The target is the sugar-specific transcriptional regulator TrmB from Methanoregula, or possibly one domain of it: MPCDLTGMEIQILYILYRNKNFKASAGYHSKKLKKILRKKYDQDYSNAIATLKNRGYVATIRKDDPKYYICDLAKTWSVLNEHGLNVTPLGGGRTHHLD

The starting binder is a 126-residue nanobody: EVQLVESGGGLVQAGDSLRLSCTASGRTSSIFGMAWFRQAPGKEREFVSVIHLLISLTDYADSVRGRFSISADSAKNTVYLQMNSLKPEDTAVYYCAVLLRDVFDFDNVERYIDHWGQGTQVTVSS

Folding the sequences together gives this model.
Amino acid sequence: MPCDLTGMEIQILYILYRNKNFKASAGYHSKKLKKILRKKYDQDYSNAIATLKNRGYVATIRKDDPKYYICDLAKTWSVLNEHGLNVTPLGGGRTHHLD
Amino acid sequence: EVQLVESGGGLVQAGDSLRLSCTASGRTSSIFGMAWFRQAPGKEREFVSVIHLLISLTDYADSVRGRFSISADSAKNTVYLQMNSLKPEDTAVYYCAVLLRDVFDFDNVERYIDHWGQGTQVTVSS
Repeated sequence: MPCDLTGMEIQILYILYRNKNFKASAGYHSKKLKKILRKKYDQDYSNAIATLKNRGYVATIRKDDPKYYICDLAKTWSVLNEHGLNVTPLGGGRTHHLD
Repeated sequence: EVQLVESGGGLVQAGDSLRLSCTASGRTSSIFGMAWFRQAPGKEREFVSVIHLLISLTDYADSVRGRFSISADSAKNTVYLQMNSLKPEDTAVYYCAVLLRDVFDFDNVERYIDHWGQGTQVTVSS
């Protein structure tokens, strides 16, 4: 029954969506994602990733040095739009929620 | 076309605080990020801080980290730089800047700047 994603979970989805990380061969390195999010400690990031995986938003095929990708594009698009991020349903959006 | 107007500069004593504002006008719908740079006399312009306006991701130069804080009010097309514990070496012209591209890796922010403001002077006396 958890309905809402956290701020960090939304940030992760937005980054993966705008980078077009939509399949296993086009995953985004976990280390780069942590750098972008400016996290020194892994716990909040690890929890956010675990939540996104458990809810069917992201996946990886690598145990070591993971690369994450969006495995449900429609679901991701819907949640990003609910948060006012105005991405397109085709995953390459240029719609911006400024002004 | 985007126009940027900085304000809030002035003369202060070491240890004081100051808050800069930058308001964007014109074609603002394409702005993904806003940044602050500064230039002291005889020196190269240097990065101070940046914010991603949609997801509130921020970064700072090491020389200001922990003392300066960037924030934004998207409804007003305005970015702020709160500068605390000011030092004489913070003396510079501070420039507001905008990013019209959606960038998440802030390792070289200056190469992504599309428009610059005219600057506001900050002077910190000992």

The site is largely helical, with hydrophobic target residues (Y14, I15, I36, L37, L85) alongside basic ones (R18, K32, K35, R38). The binder approaches through CDR2 and CDR3. Numbering runs sequentially along each chain rather than by an antibody scheme. All structures and changes in binding are computed, not measured.

## Variant 1

Binder T28 has no steady contact, while D102 packs and hydrogen-bonds with target Y14 and packs and forms a salt bridge with R18. What does T28N+D102S do?

Result: It ranks far lower than the start, with no reliable pose. Serine cannot balance R18's charge, a likely cause, though T28N may contribute.

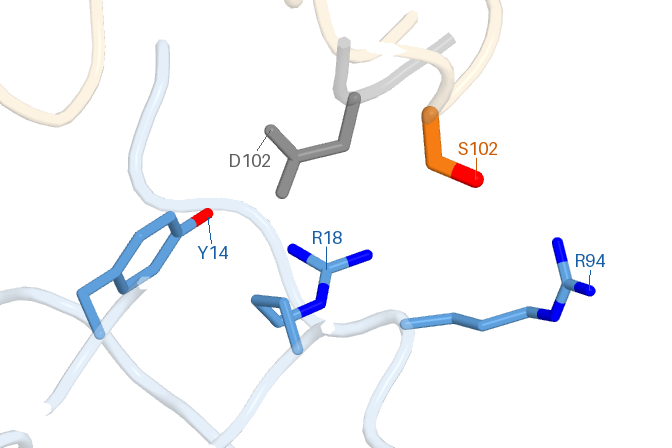
D102S on the earlier pose near target Y14, R18 and R94, with the old side chain gray, the new one orange and target residues blue. Each close-up shows one of several predicted models, with close polar atoms joined by dashes; the text goes by what most predictions agree on, which may be fewer bonds.

## Variant 2

Binder F32 grazes target Y14 and R18, and F104 packs against Y14, I15, R18 and I36. How does F32W+F104W fare?

Result: Predicted binding is stronger, and this becomes the current lead. In a shifted pose, W104 lies against target I15, R18 and N19 and hydrogen-bonds to Y28, while W32 meets H97. Binder L54 also gains target L85, and D105 gains I36. Tryptophan's broader ring and NH donor plausibly suit this partly polar patch, but neither substitution is tested alone.

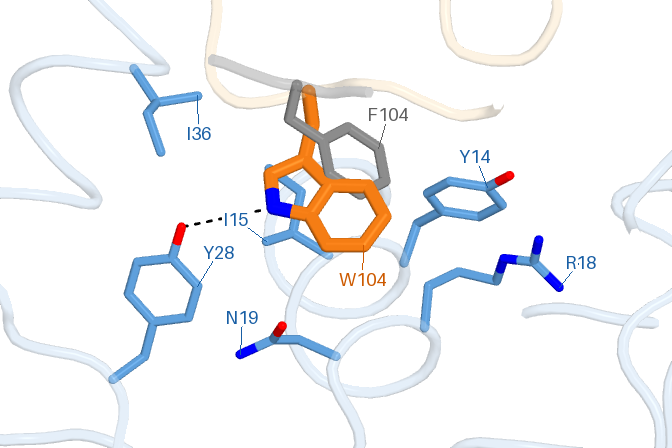
F104W with target Y14, I15, R18, N19, Y28 and I36.

## Variant 3

Binder L54 rests on target Y14 and L85, and W104 contacts I15, R18, N19 and Y28. What follows from L54F+W104H?

Result: The variant ranks far below the current lead and finds no dependable placement. Histidine offers less hydrophobic surface than tryptophan, and phenylalanine may crowd position 54.

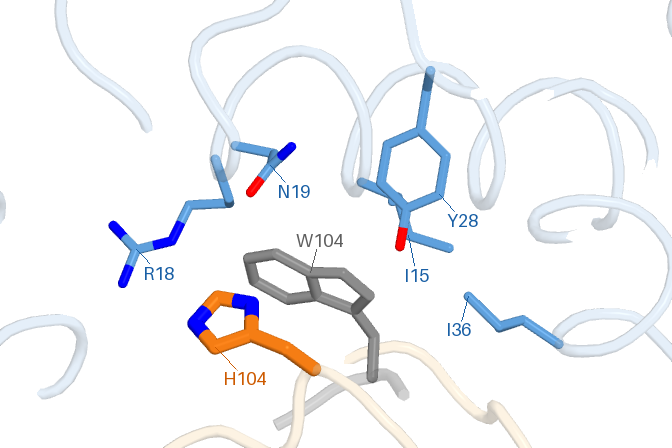
W104H on the earlier pose, with target I15, R18, N19, Y28 and I36.

## Variant 4

Binder I55 packs against target Q11, Y14 and L85 and makes a backbone hydrogen bond to Q11; T58 has no stable partner. What about I55A+T58L?

Result: Predicted binding is much weaker, and the pose is uncertain. Alanine keeps the backbone groups, so lost side-chain packing is the likelier explanation, although T58L is not excluded.

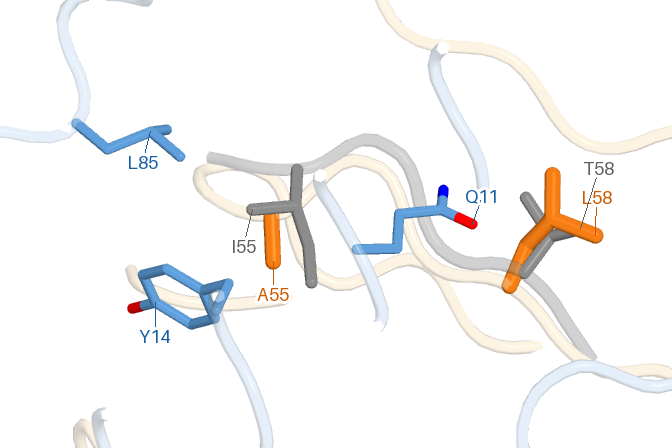
I55A+T58L on the earlier pose, with target Q11, Y14 and L85.

## Variant 5

Binder W104 covers the patch around target I15, and D107 forms a salt bridge with K35. How does W104S+D107E compare?

Result: This is a far poorer predicted binder, with no trustworthy pose. Glutamate preserves the charge, which points to the missing ring at 104 as the probable cause.

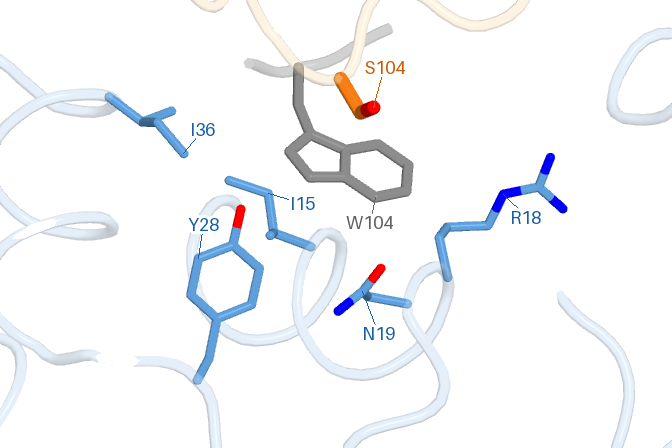
W104S on the earlier pose, with target I15, R18, N19, Y28 and I36.

## Variant 6

Binder W32 leans on target H97, while T58 makes no lasting contact. What is the effect of W32D+T58V?

Result: The pair is predicted to be very harmful, leaving the pose unresolved. Aspartate gives up aromatic packing and may unsettle CDR1, though both variants that alter T58 rank poorly.

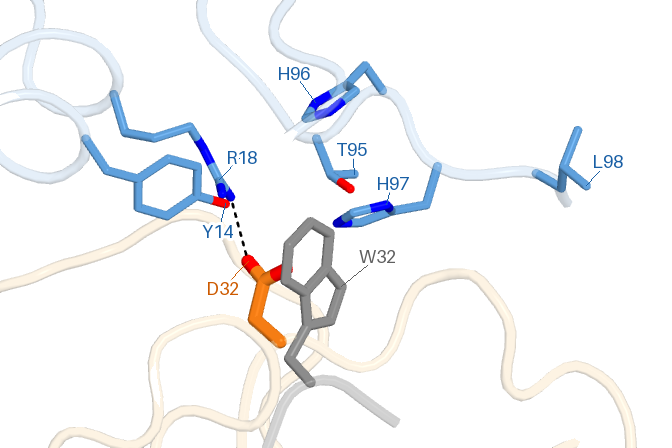
W32D with target Y14, R18 and T95 through L98.

## Variant 7

Binder S29 only brushes target H96, and R101 has no steady contact. Where does S29P+R101H rank?

Result: It ranks about level with the current lead, which is kept. The pose shifts and neither new residue engages the target, suggesting that the original side chains contribute little.

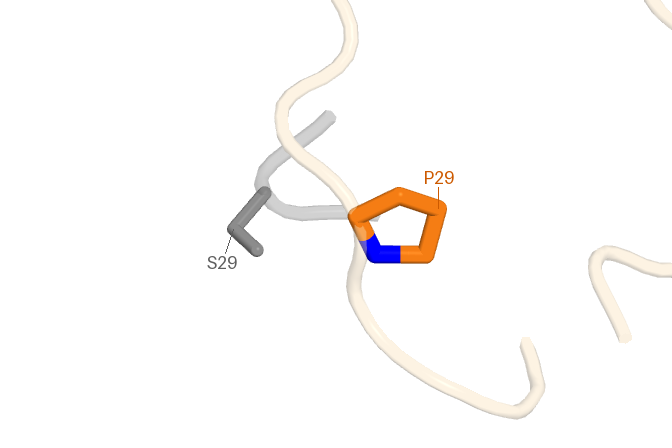
S29P, with the old binder laid onto the new pose and no target residue near enough to draw.

## Variant 8

Binder S29 skims target H96, and W104 contacts I15, R18, N19 and Y28. What happens with S29L+W104V?

Result: Predicted binding is far weaker, and no convincing pose emerges. Since position 29 accepts proline, suspicion falls on valine, which is hydrophobic but probably too short to span this patch.

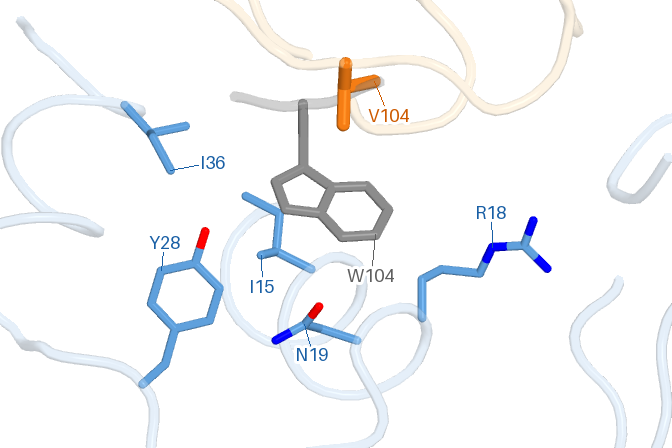
W104V on the earlier pose, with target I15, R18, N19, Y28 and I36.

## Variant 9

Neither L99 nor V109, both in the binder's CDR3, touches the target consistently. What does L99T+V109I do?

Result: It ranks higher and becomes the current lead, retaining both tryptophans. The pose shifts, yet neither new residue makes steady contact. The contacts do not explain the gain; an effect on loop shape is possible.

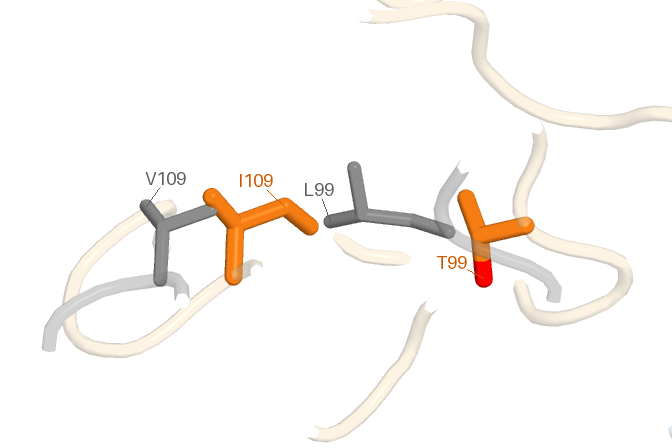
L99T+V109I, with no target residue near enough to draw.

## Variant 10

Binder I55 sits against target Q11, Y14 and L85, whereas L100 has no regular partner. How does I55A+L100M fare?

Result: It is a much poorer predicted binder than the current lead, without a credible pose. I55A gives this outcome with a different companion in variant 4, strengthening the inference that position 55 needs hydrophobic bulk.

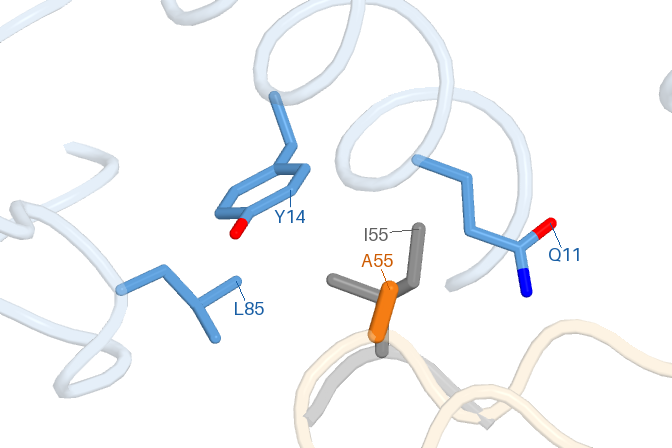
I55A on the earlier pose, with target Q11, Y14 and L85.

## Variant 11

Binder S30 and R101 both lack steady target contacts. What comes of S30Y+R101V?

Result: The variant ranks far lower and cannot be placed reliably. Lost contacts offer no explanation; a bulky tyrosine or a branched valine might distort its loop.

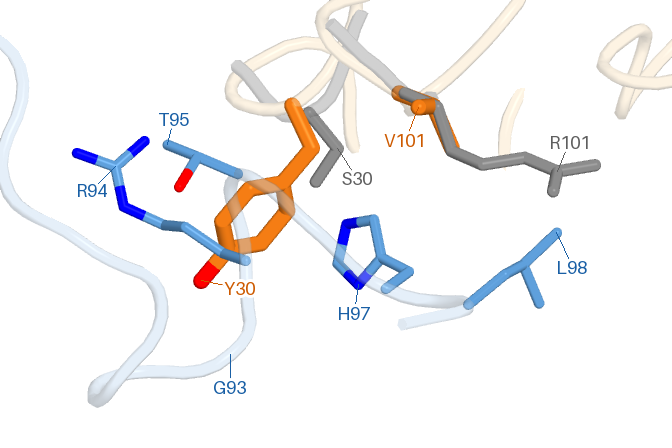
S30Y+R101V with target G93, R94, T95, H97 and L98.

## Variant 12

Binder L54 packs against target Y14 and L85, and D102 engages Y14 and R18. What does L54S+D102G bring?

Result: These substitutions are predicted to be very harmful, and the pose is indeterminate. One removes hydrophobic surface and the other the carboxylate that pairs with R18, so either could be responsible.

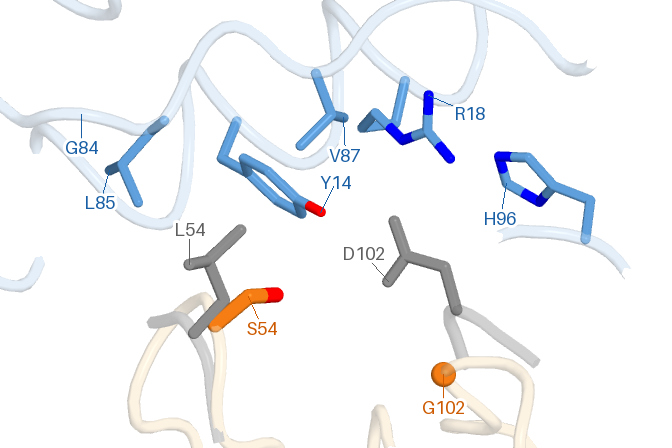
L54S+D102G on the earlier pose, with target Y14, R18, G84, L85, V87 and H96.

## Variant 13

Binder L54 and I55 both contact target Y14 and L85, and I55 also contacts Q11. How does L54A+I55V compare?

Result: Predicted binding is weaker. In a shifted pose, V55 keeps isoleucine's contacts, including the backbone hydrogen bond, but A54 only grazes Y14 and L85. Binder D59 gains packing against target R38, yet the thinner cover at 54 probably outweighs it.

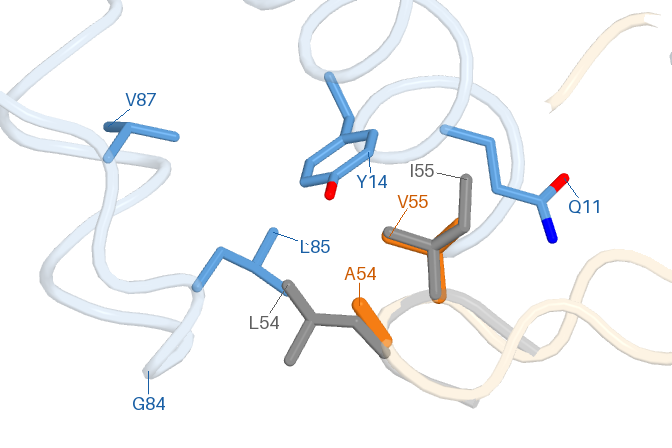
L54A+I55V with target Q11, Y14, G84, L85 and V87.

## Variant 14

Binder S56 lightly touches target Q11, and R101 has no settled partner. What is the effect of S56L+R101K?

Result: The pair is predicted to be harmless but no better, so the current lead stays. L56 still only brushes Q11, and K101 makes no steady contact, so both seem peripheral. The shifted pose separates binder R65 from like-charged target R38, without evident benefit.

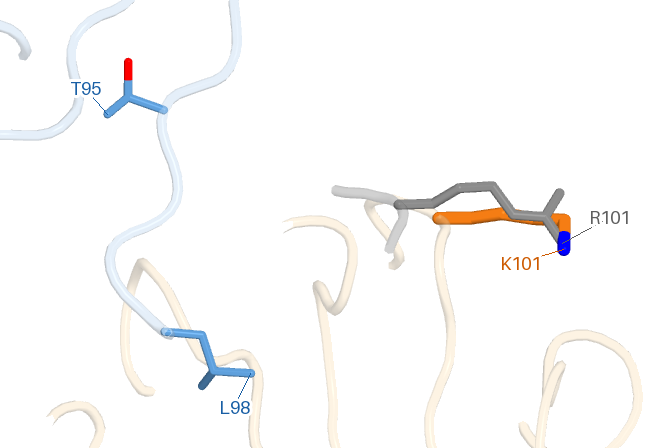
R101K with target T95 and L98.

## Variant 15

Binder S30 has no steady contact, while D105 forms a salt bridge with target K32 and packs against I36. Where does S30K+D105Y rank?

Result: It ranks far lower, with no dependable pose. Removing an acid and adding a lysine plausibly suits this basic site poorly, though the two effects cannot be separated.

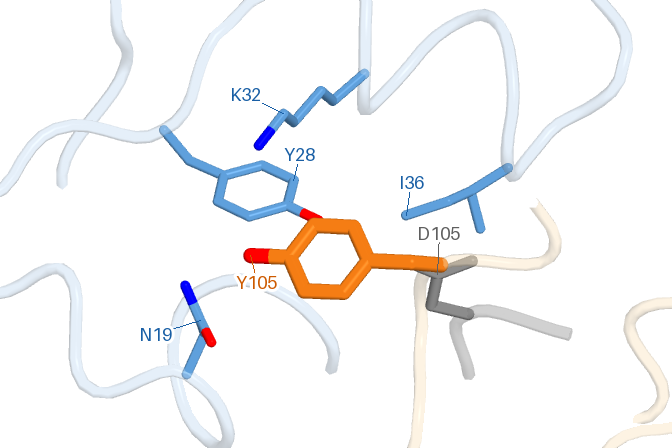
D105Y with target N19, Y28, K32 and I36.

## Variant 16

Binder S30 lacks a stable partner, and D102 hydrogen-bonds to target Y14 and pairs with R18. What about S30G+D102Y?

Result: Predicted binding is much weaker, and the pose is unclear. Like serine and glycine, tyrosine cannot supply the salt bridge. However, every variant that alters S30 also ranks far lower, so that position may matter too.

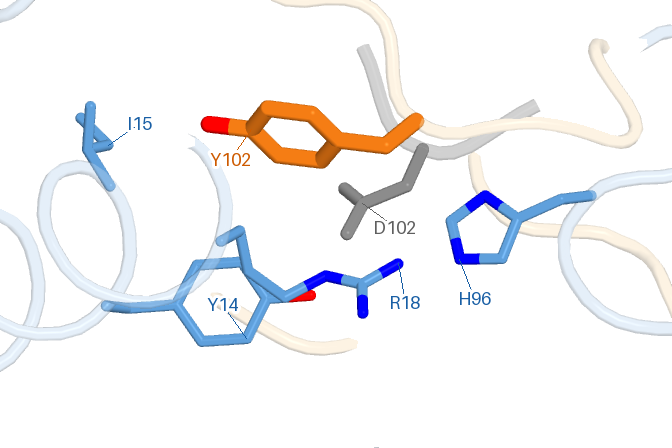
D102Y on the earlier pose, with target Y14, I15, R18 and H96.

## What the target wants

The best design is variant 9, which carries F32W+L99T+F104W+V109I: EVQLVESGGGLVQAGDSLRLSCTASGRTSSIWGMAWFRQAPGKEREFVSVIHLLISLTDYADSVRGRFSISADSAKNTVYLQMNSLKPEDTAVYYCAVTLRDVWDFDNIERYIDHWGQGTQVTVSS

It ranks far higher than the start, and its predicted interface is moderately confident.

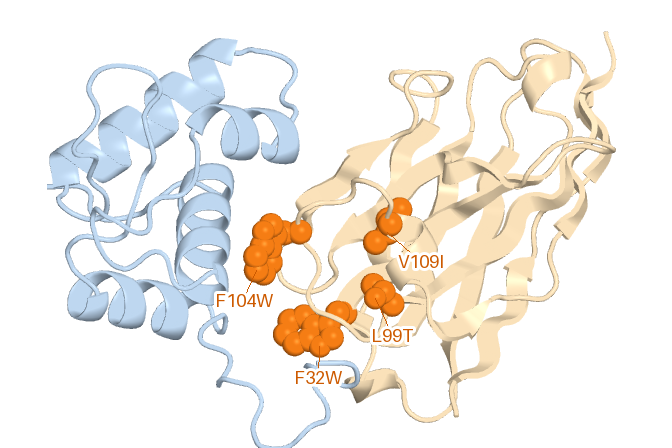
The final complex, with the target pale blue, the binder pale orange and side chains that differ from the start as orange spheres.

The predictions favor aliphatic side chains over target Y14 and L85: leucine at binder position 54 and isoleucine at 55, where valine preserves the contacts. Binder H52 and L57 extend this packing to target Y14 and L37, respectively, but are untested. At binder position 104 they favor a large aromatic, with tryptophan reaching target I15, R18, N19 and Y28.

Around these contacts, the modelled interface pairs binder acids with target bases: D102 with R18, D105 with K32, D107 with K32 and K35, and D59 and D62 with R38. Binder W32, T99 and I109 belong to the higher-ranking combinations, while positions 29, 56 and 101 tolerate some change.

The predictions argue against shrinking binder residues 54, 55 or 104, placing phenylalanine at 54 or aspartate at 32, and removing the charge at 102 or 105. They also suggest caution at 30 and 58, despite the lack of steady contacts there. Because every substitution comes in a pair, these preferences remain inferences.